# A nanobody on a two-helix face of an XisI-like protein

## The surface being covered

The nanobody sits across two neighbouring stretches of the target, an XisI-like fdxN element excision controlling factor protein from Cyanophyceae. One is a helix near the start of the chain, which presents T5, Y6, Q8, L9, D12 and I13, with T3 in the loop just before it. The other is the end of a later helix, with Q81, E84 and A85, running into a loop of G86, V87 and S88. The surface is mixed: L9, I13 and A85 are greasy, D12 and E84 are acidic, and the loops offer backbone and small polar groups.

The structures and the binding outcomes in this document are computational predictions; none of them was measured in an experiment.

Target sequence: METLTYKQLIQDIIQNYADKHPQNQPIETQIVFDPQNHHYLLLYVGWEGEKQIYGCPIHVDIKDNKFWIQRDFTEEGIASQLLEAGVSKENIVLGFRSPFNRQFTDFAAS

Starting nanobody sequence: QVKLEESGGGSVQTGGSLRLTCAASGRTFSIVAMGWFRQAPGKEREFVSGILAKFPITGYADSVKGRFTISRDNAKNTVDLQMNSLKPEDTAIYYCAAIRNLGDLEDPEGYDYWGQGTQVTVSS

Predicted structure:
């Protein structure tokens, strides 16, 4: 069961983060939205001097009408923004934590 | 609790415009989204438009896209529906509704509070 509002919400959150955190050239910000398969990512790609930069500060999936936060390197926190929008804790999974460790959070284990 | 009151309904000719207002009162801090639904005689209640309280997320039924605009005023706890280029098939009772736990804006089962409705009639 797809929730159109959830897709729109996560895209807005990621886009707003990208707009507020511009990268200095030559580092490129890449937004990758796959609404068909429910993957929503922000990537940084480039070089800082002689050091290659390749990172994914945000990766959220939508599975079974729940937000799976696979990676969240933001200061504001993706989970807190979803809660502010009114998404219930039962529809948020901290995917970056092991299944065992998820049971000790207020969020859903799966 | 939360009360929702619609206003602004009435009769207009085809091509005309109306603006509906929904005023929320009571414990409105719990509302995370509001929407408009409509019901024509002999039909099921259908989604028209919805808007989140704190994020710039709106939804529109395909039949009203480009003609209707939803907006909110959080200071007044109101949501407006500007209806332009009205057609006879827009004739219905329009209901305001509100959500405490965010789900799909188009799903009436996700709405916890409902107004009494306001009649919109579009003549040819």
């Amino acid at each position: 069961m797809e929730t159109l509002t959830y897709k729109q919400l996560i895209q807005d959150i990621i886009q707003n983060y990208a707009d507020k955190h511009p990268q200095n050239q030559p580092i490129e910000t890449q937004i990758v939205f796959d609404p068909q398969n429910h993957h929503y990512l922000l990537l940084y790609v480039g070089w800082e001097g002689e050091k290659q930069i390749y990172g994914c500060p945000i990766h959220v999936d939508i599975k079974d009408n729940k937000f799976w936060i696979q990676r969240d390197f933001t200061e504001e926190g993706i989970a807190s923004q979803l809660l502010e929008a009114g998404v219930s804790k039962e529809n948020i999974v901290l995917g970056f934590r092991s299944p065992f460790n998820r049971q000790f959070t207020d969020f859903a284990a799966s | 609790q939360v009360k929702l009151e619609e206003s602004g309904g009435g009769s207009v000719q085809t091509g005309g415009s109306l603006r509906l207002t929904c005023a929320a009162s009571g414990r409105t801090f719990s509302i995370v989204a509001m929407g408009w639904f409509r019901q024509a005689p002999g039909k099921e209640r259908e989604f028209v438009s919805g808007i989140l309280a704190k994020f710039p997320i709106t939804g529109y039924a395909d039949s009203v896209k480009g003609r209707f605009t939803i907006s909110r005023d959080n200071a007044k706890n109101t949501v407006d529906l500007q209806m332009n280029s009205l057609k006879p098939e827009d004739t219905a009772i329009y209901y305001c509704a509100a959500i405490r736990n965010l789900g799909d804006l188009e799903d009436p089962e996700g709405y916890d509070y409902w107004g009494q409705g306001t009649q919109v009639t579009v003549s040819s």

Binder residues are numbered straight along the chain, not by an antibody numbering scheme. In the starting model, CDR2 lay along the first helix and reached E84 and A85, CDR3 covered T3, T5, Y6 and the loop from A85 to V87, and V32 of CDR1 touched A85 and G86.

## CDR2 along the first helix

The first mutation was I57V, in CDR2. The binder's I57 rested against Q8, L9 and D12 of the target. The mutant was expected to be a stronger binder, so V57 was carried forward in the working design. The new valine kept only the contact with Q8, so the contacts do not explain the gain; a slightly smaller side chain may simply fit better here.

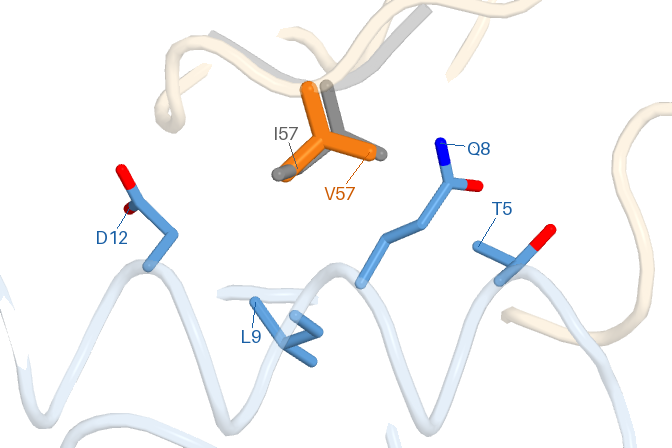
Close-up of I57V, with the old side chain in gray, the new one in orange and target residues T5, Q8, L9 and D12 in blue. These views use one predicted model apiece and draw its polar contacts as dashes; the text counts only contacts that most of the models share.

Next came K54Y, also in CDR2. K54 lay against the target's E84, a basic side chain beside an acidic one. The mutation was predicted to diminish binding by a large margin, and K54 stayed. The modelling did not settle on a reliable placement for Y54, so its contacts are unknown. A likely reason is the loss of the positive charge facing E84, which tyrosine cannot replace.

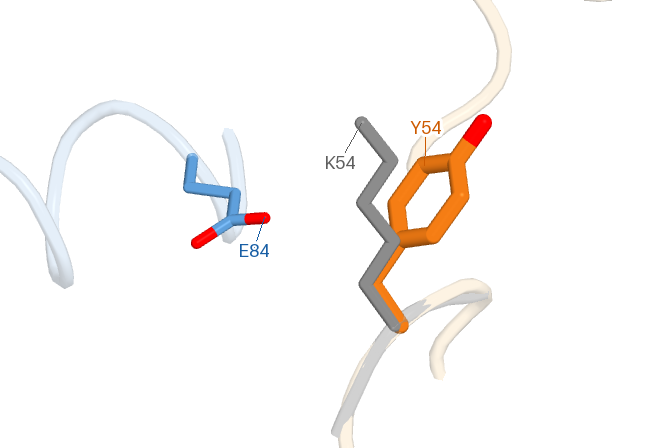
Close-up of K54Y, laid onto the working design's pose, with target residue E84.

L52A shortened a CDR2 side chain that made only marginal contact with the target's T5 and L9. The calculation strongly disfavored it, and the working design kept L52. No dependable pose emerged for the alanine mutant. Alanine is much smaller and may leave a space that leucine had filled, though the slight contacts of L52 do not by themselves account for so large a loss.

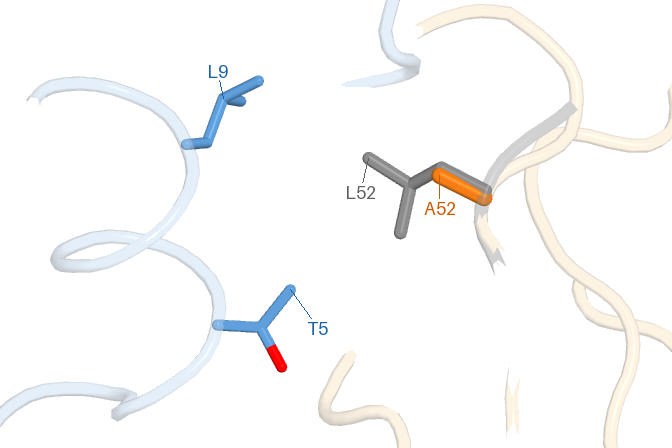
Close-up of L52A, laid onto the working design's pose, with target residues T5 and L9.

## The edges of CDR3 and CDR1

R100N changed a residue near the start of CDR3. R100 only grazed the target's G86. Predicted binding was weaker, and the arginine was retained. N100 grazed G86 in much the same way, so the contacts do not show what was lost; the removal of a positive charge is one possibility.

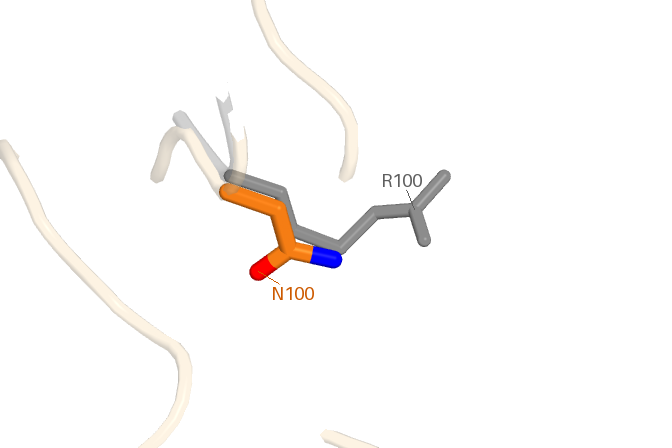
Close-up of R100N, with no target residue close enough to be drawn.

P108E lay further along CDR3, where P108 had no lasting contact with the target. This mutant was favored by the calculation, and E108 joined V57 in the working design. The glutamate had no lasting target contact either. Its benefit is therefore unexplained by the interface, and any effect would have to be indirect.

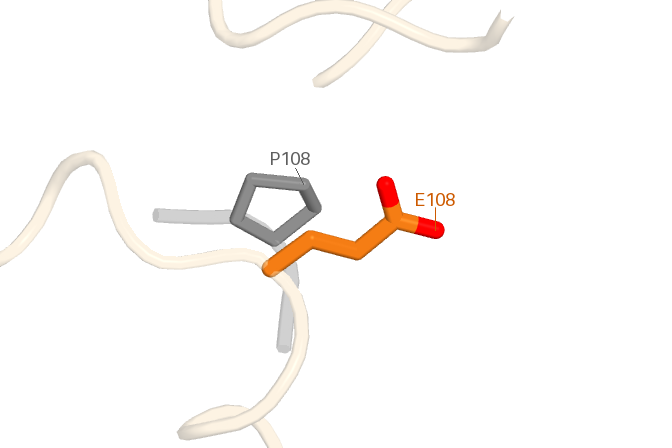
Close-up of P108E, with no target residue close enough to be drawn.

F29D replaced a CDR1 phenylalanine that also stood clear of the target. Predicted binding was essentially unchanged, and the working design kept F29. D29 made no steady contact, which fits a position outside the interface, where even a change from aromatic to acidic had little predicted effect.

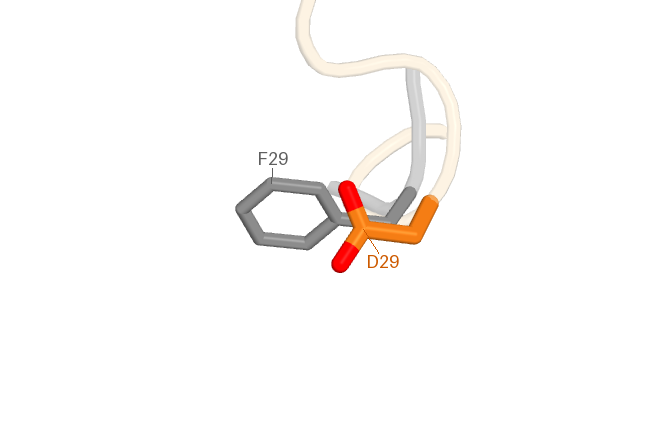
Close-up of F29D, with no target residue close enough to be drawn.

R100V returned to the arginine that skimmed G86, this time putting a small greasy side chain in its place. It was expected to be a far weaker binder, and R100 remained. The valine mutant had no trustworthy pose. Like asparagine, valine lacks arginine's positive charge, so that charge may matter here, but the slight contact with G86 cannot confirm it.

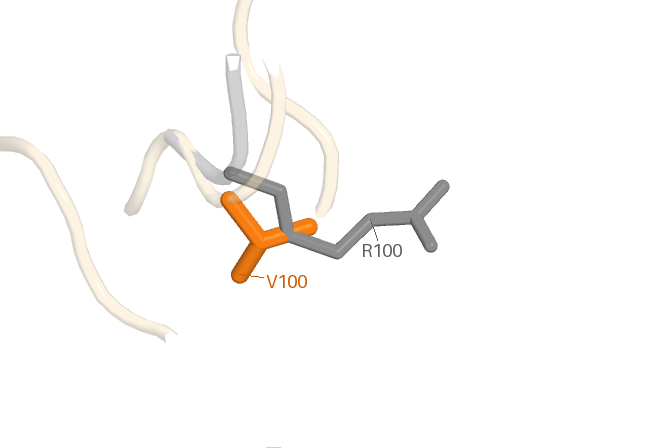
Close-up of R100V, laid onto the working design's pose, with no target residue close enough to be drawn.

## CDR3 and CDR1 around T5 and A85

L105Y altered a CDR3 residue that touched the target's T5 and also hydrogen-bonded to it through its own backbone. The mutation was predicted to diminish binding severely, so L105 was kept. Where Y105 would sit could not be modelled with confidence. Tyrosine is bulkier than leucine and carries a polar hydroxyl, and the site may not accommodate it.

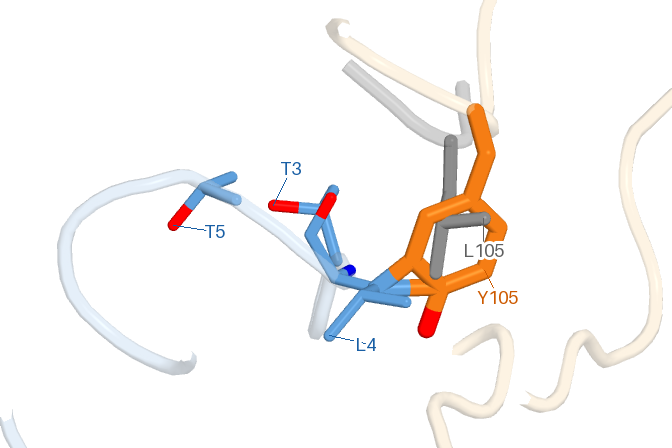
Close-up of L105Y, with target residues T3, L4 and T5.

V32I enlarged a CDR1 side chain lying against A85 and G86 of the target. The calculation disfavored the change by a wide margin, leaving V32 in place. The isoleucine mutant gave no reliable pose. Since isoleucine is just as greasy and only slightly larger, limited room beside A85 and G86 is a plausible explanation.

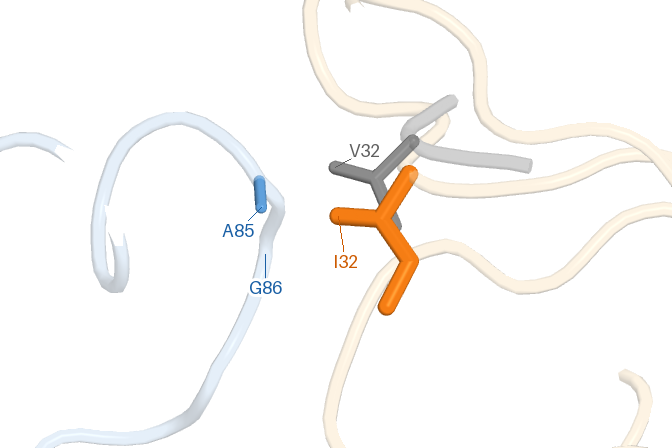
Close-up of V32I, laid onto the working design's pose, with target residues A85 and G86.

D104L acted on a CDR3 aspartate that, in the working design, lay against the target's T3 and hydrogen-bonded to T5. Predicted binding was much weaker, and D104 was retained. The position of L104 remained uncertain in the model. Leucine has neither the charge nor the hydrogen-bonding side chain of aspartate, so losing the bond to T5 probably contributed.

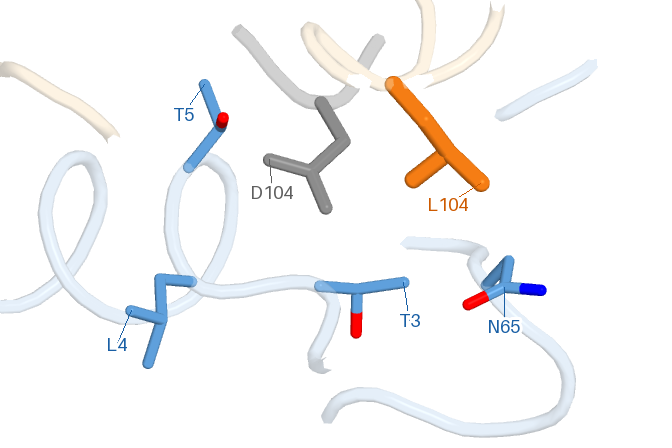
Close-up of D104L, with target residues T3, L4, T5 and N65.

D104E tested the same aspartate, with the same contacts to T3 and T5, but preserved its acidic character. This mutant, too, was expected to bind far more weakly, and the working design stayed as it was. Again the model offered no dependable placement. Glutamate has the same charge but a longer side chain, which suggests that length matters here as well as acidity.

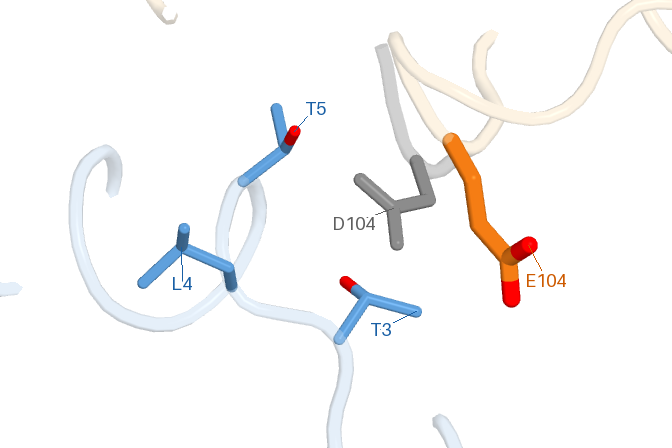
Close-up of D104E, laid onto the working design's pose, with target residues T3, L4 and T5.

G103P affected the CDR3 glycine between L102 and D104, which came only lightly against the target's T5 and Y6. The calculation predicted a large loss of binding, and G103 was kept. P103 lightly met T3 and Y6, while the neighbouring L102 lost its packing against Y6 and A85. Proline is far more rigid than glycine, and it may have disturbed the loop that positions L102.

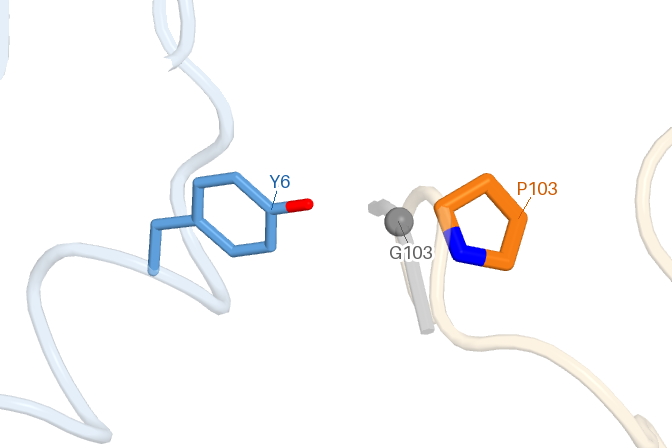
Close-up of G103P, with target residue Y6.

## The centre of CDR2 and the start of CDR3

F55H changed the CDR2 phenylalanine that spanned both helices, touching L9, I13, E84 and A85 of the target. It was expected to be a much weaker binder, so F55 remained. H55 kept L9 and gained a hydrogen bond to D12, and the binder's K54 formed a salt bridge with E84; but contact with I13, E84 and A85 was gone from this position, and L102 no longer packed against A85. The new polar contacts apparently did not repay the loss of greasy contact.

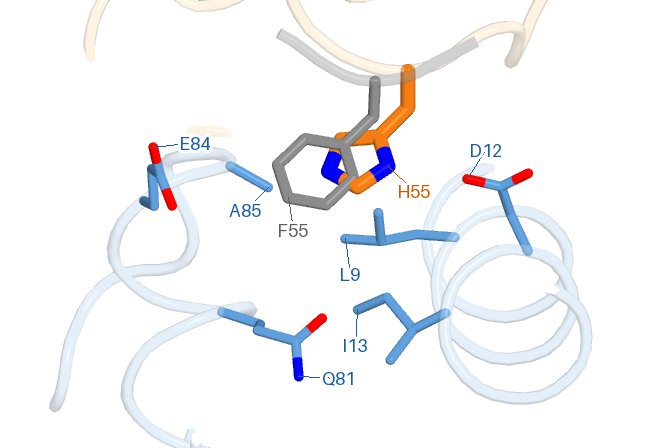
Close-up of F55H, with target residues L9, D12, I13, Q81, E84 and A85.

L52M exchanged the CDR2 leucine, with its marginal touch on T5 and L9, for a longer and more flexible greasy side chain. Binding was predicted to fall sharply, and L52 held its place. M52 actually made firmer contact with the target's L9 and A85, so added contact did not translate into a predicted gain. With alanine also strongly disfavored, the position seems particular about size and shape.

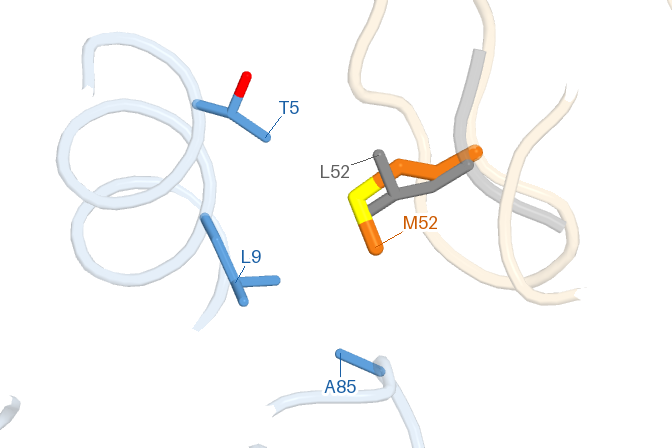
Close-up of L52M, with target residues T5, L9 and A85.

F55L kept a greasy side chain at the site facing L9, I13, E84 and A85, but removed the aromatic ring. The calculation disfavored it heavily, and F55 was retained. L55 had no settled pose. Leucine is smaller and not aromatic, so greasiness alone appears insufficient to replace phenylalanine.

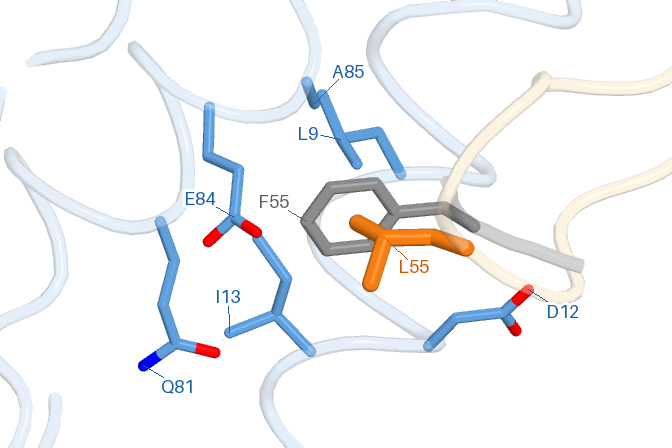
Close-up of F55L, with target residues L9, D12, I13, Q81, E84 and A85.

N101L replaced a CDR3 asparagine that hydrogen-bonded to the target's S88 in the working design. Predicted binding was far weaker, and N101 stayed. No confident placement was found for the leucine. Its side chain cannot form hydrogen bonds, so losing the link to S88 is a plausible cause.

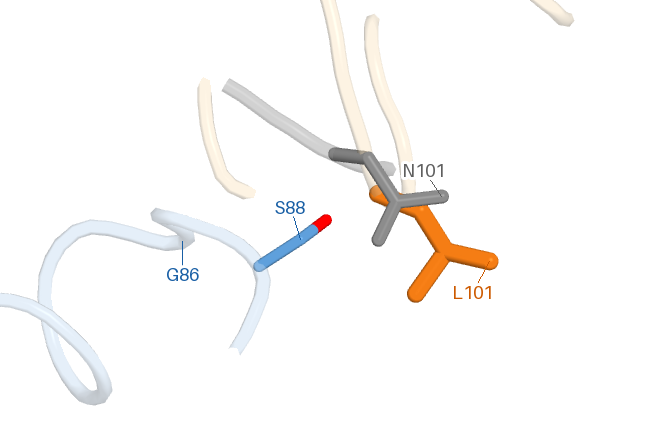
Close-up of N101L, laid onto the working design's pose, with target residues G86 and S88.

## The final interface

The best design overall carries I57V and P108E, and its predicted binding is far stronger than that of the starting nanobody.

Final nanobody sequence: QVKLEESGGGSVQTGGSLRLTCAASGRTFSIVAMGWFRQAPGKEREFVSGILAKFPVTGYADSVKGRFTISRDNAKNTVDLQMNSLKPEDTAIYYCAAIRNLGDLEDEEGYDYWGQGTQVTVSS

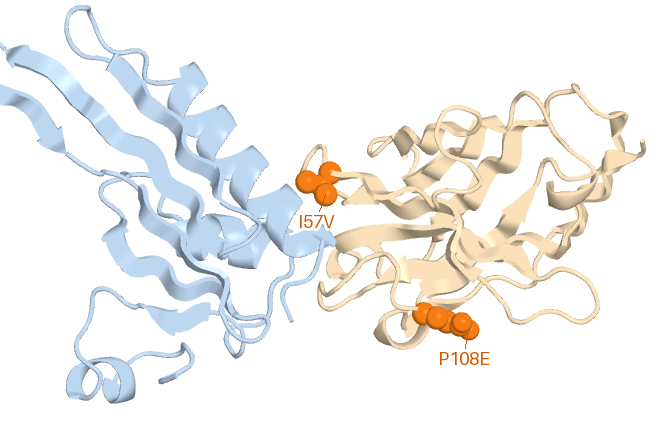
The whole final complex, with the target in pale blue, the binder in pale orange and the side chains that differ from the start as orange spheres.

## What this target wants from a binder

The predictions favor a large aromatic, greasy side chain at position 55, bridging L9 and I13 on one helix and E84 and A85 on the other. Neither histidine nor leucine was an adequate substitute. Beside it, lysine at 54 suits the acidic E84, although tyrosine was the only alternative tried. Valine was preferred to isoleucine at 57 despite touching less of the target, and leucine at 52 was preferred to both a smaller and a longer side chain. Contact alone is thus a poor guide in CDR2.

In CDR3, the predictions favor a side chain that can hydrogen-bond to S88 at 101, a short acidic one near T3 and T5 at 104, and leucine rather than tyrosine at 105. Glycine at 103 is preferable to proline, perhaps because it lets L102 keep its broad contact with Y6, A85 and the following loop. Valine at 32 in CDR1 appears to fill its place beside A85 and G86, with little room for more.

Away from direct contact, the lessons are less certain. Arginine at 100 was preferred to asparagine and valine, possibly for its charge. Glutamate at 108 was favored over proline for reasons the interface does not reveal, and position 29 looked indifferent to the one change tried. What the predictions advise against is clearer: extra bulk at 32, a longer acid at 104, a rigid residue at 103, and trading the greasy contact of F55 for polar bonds.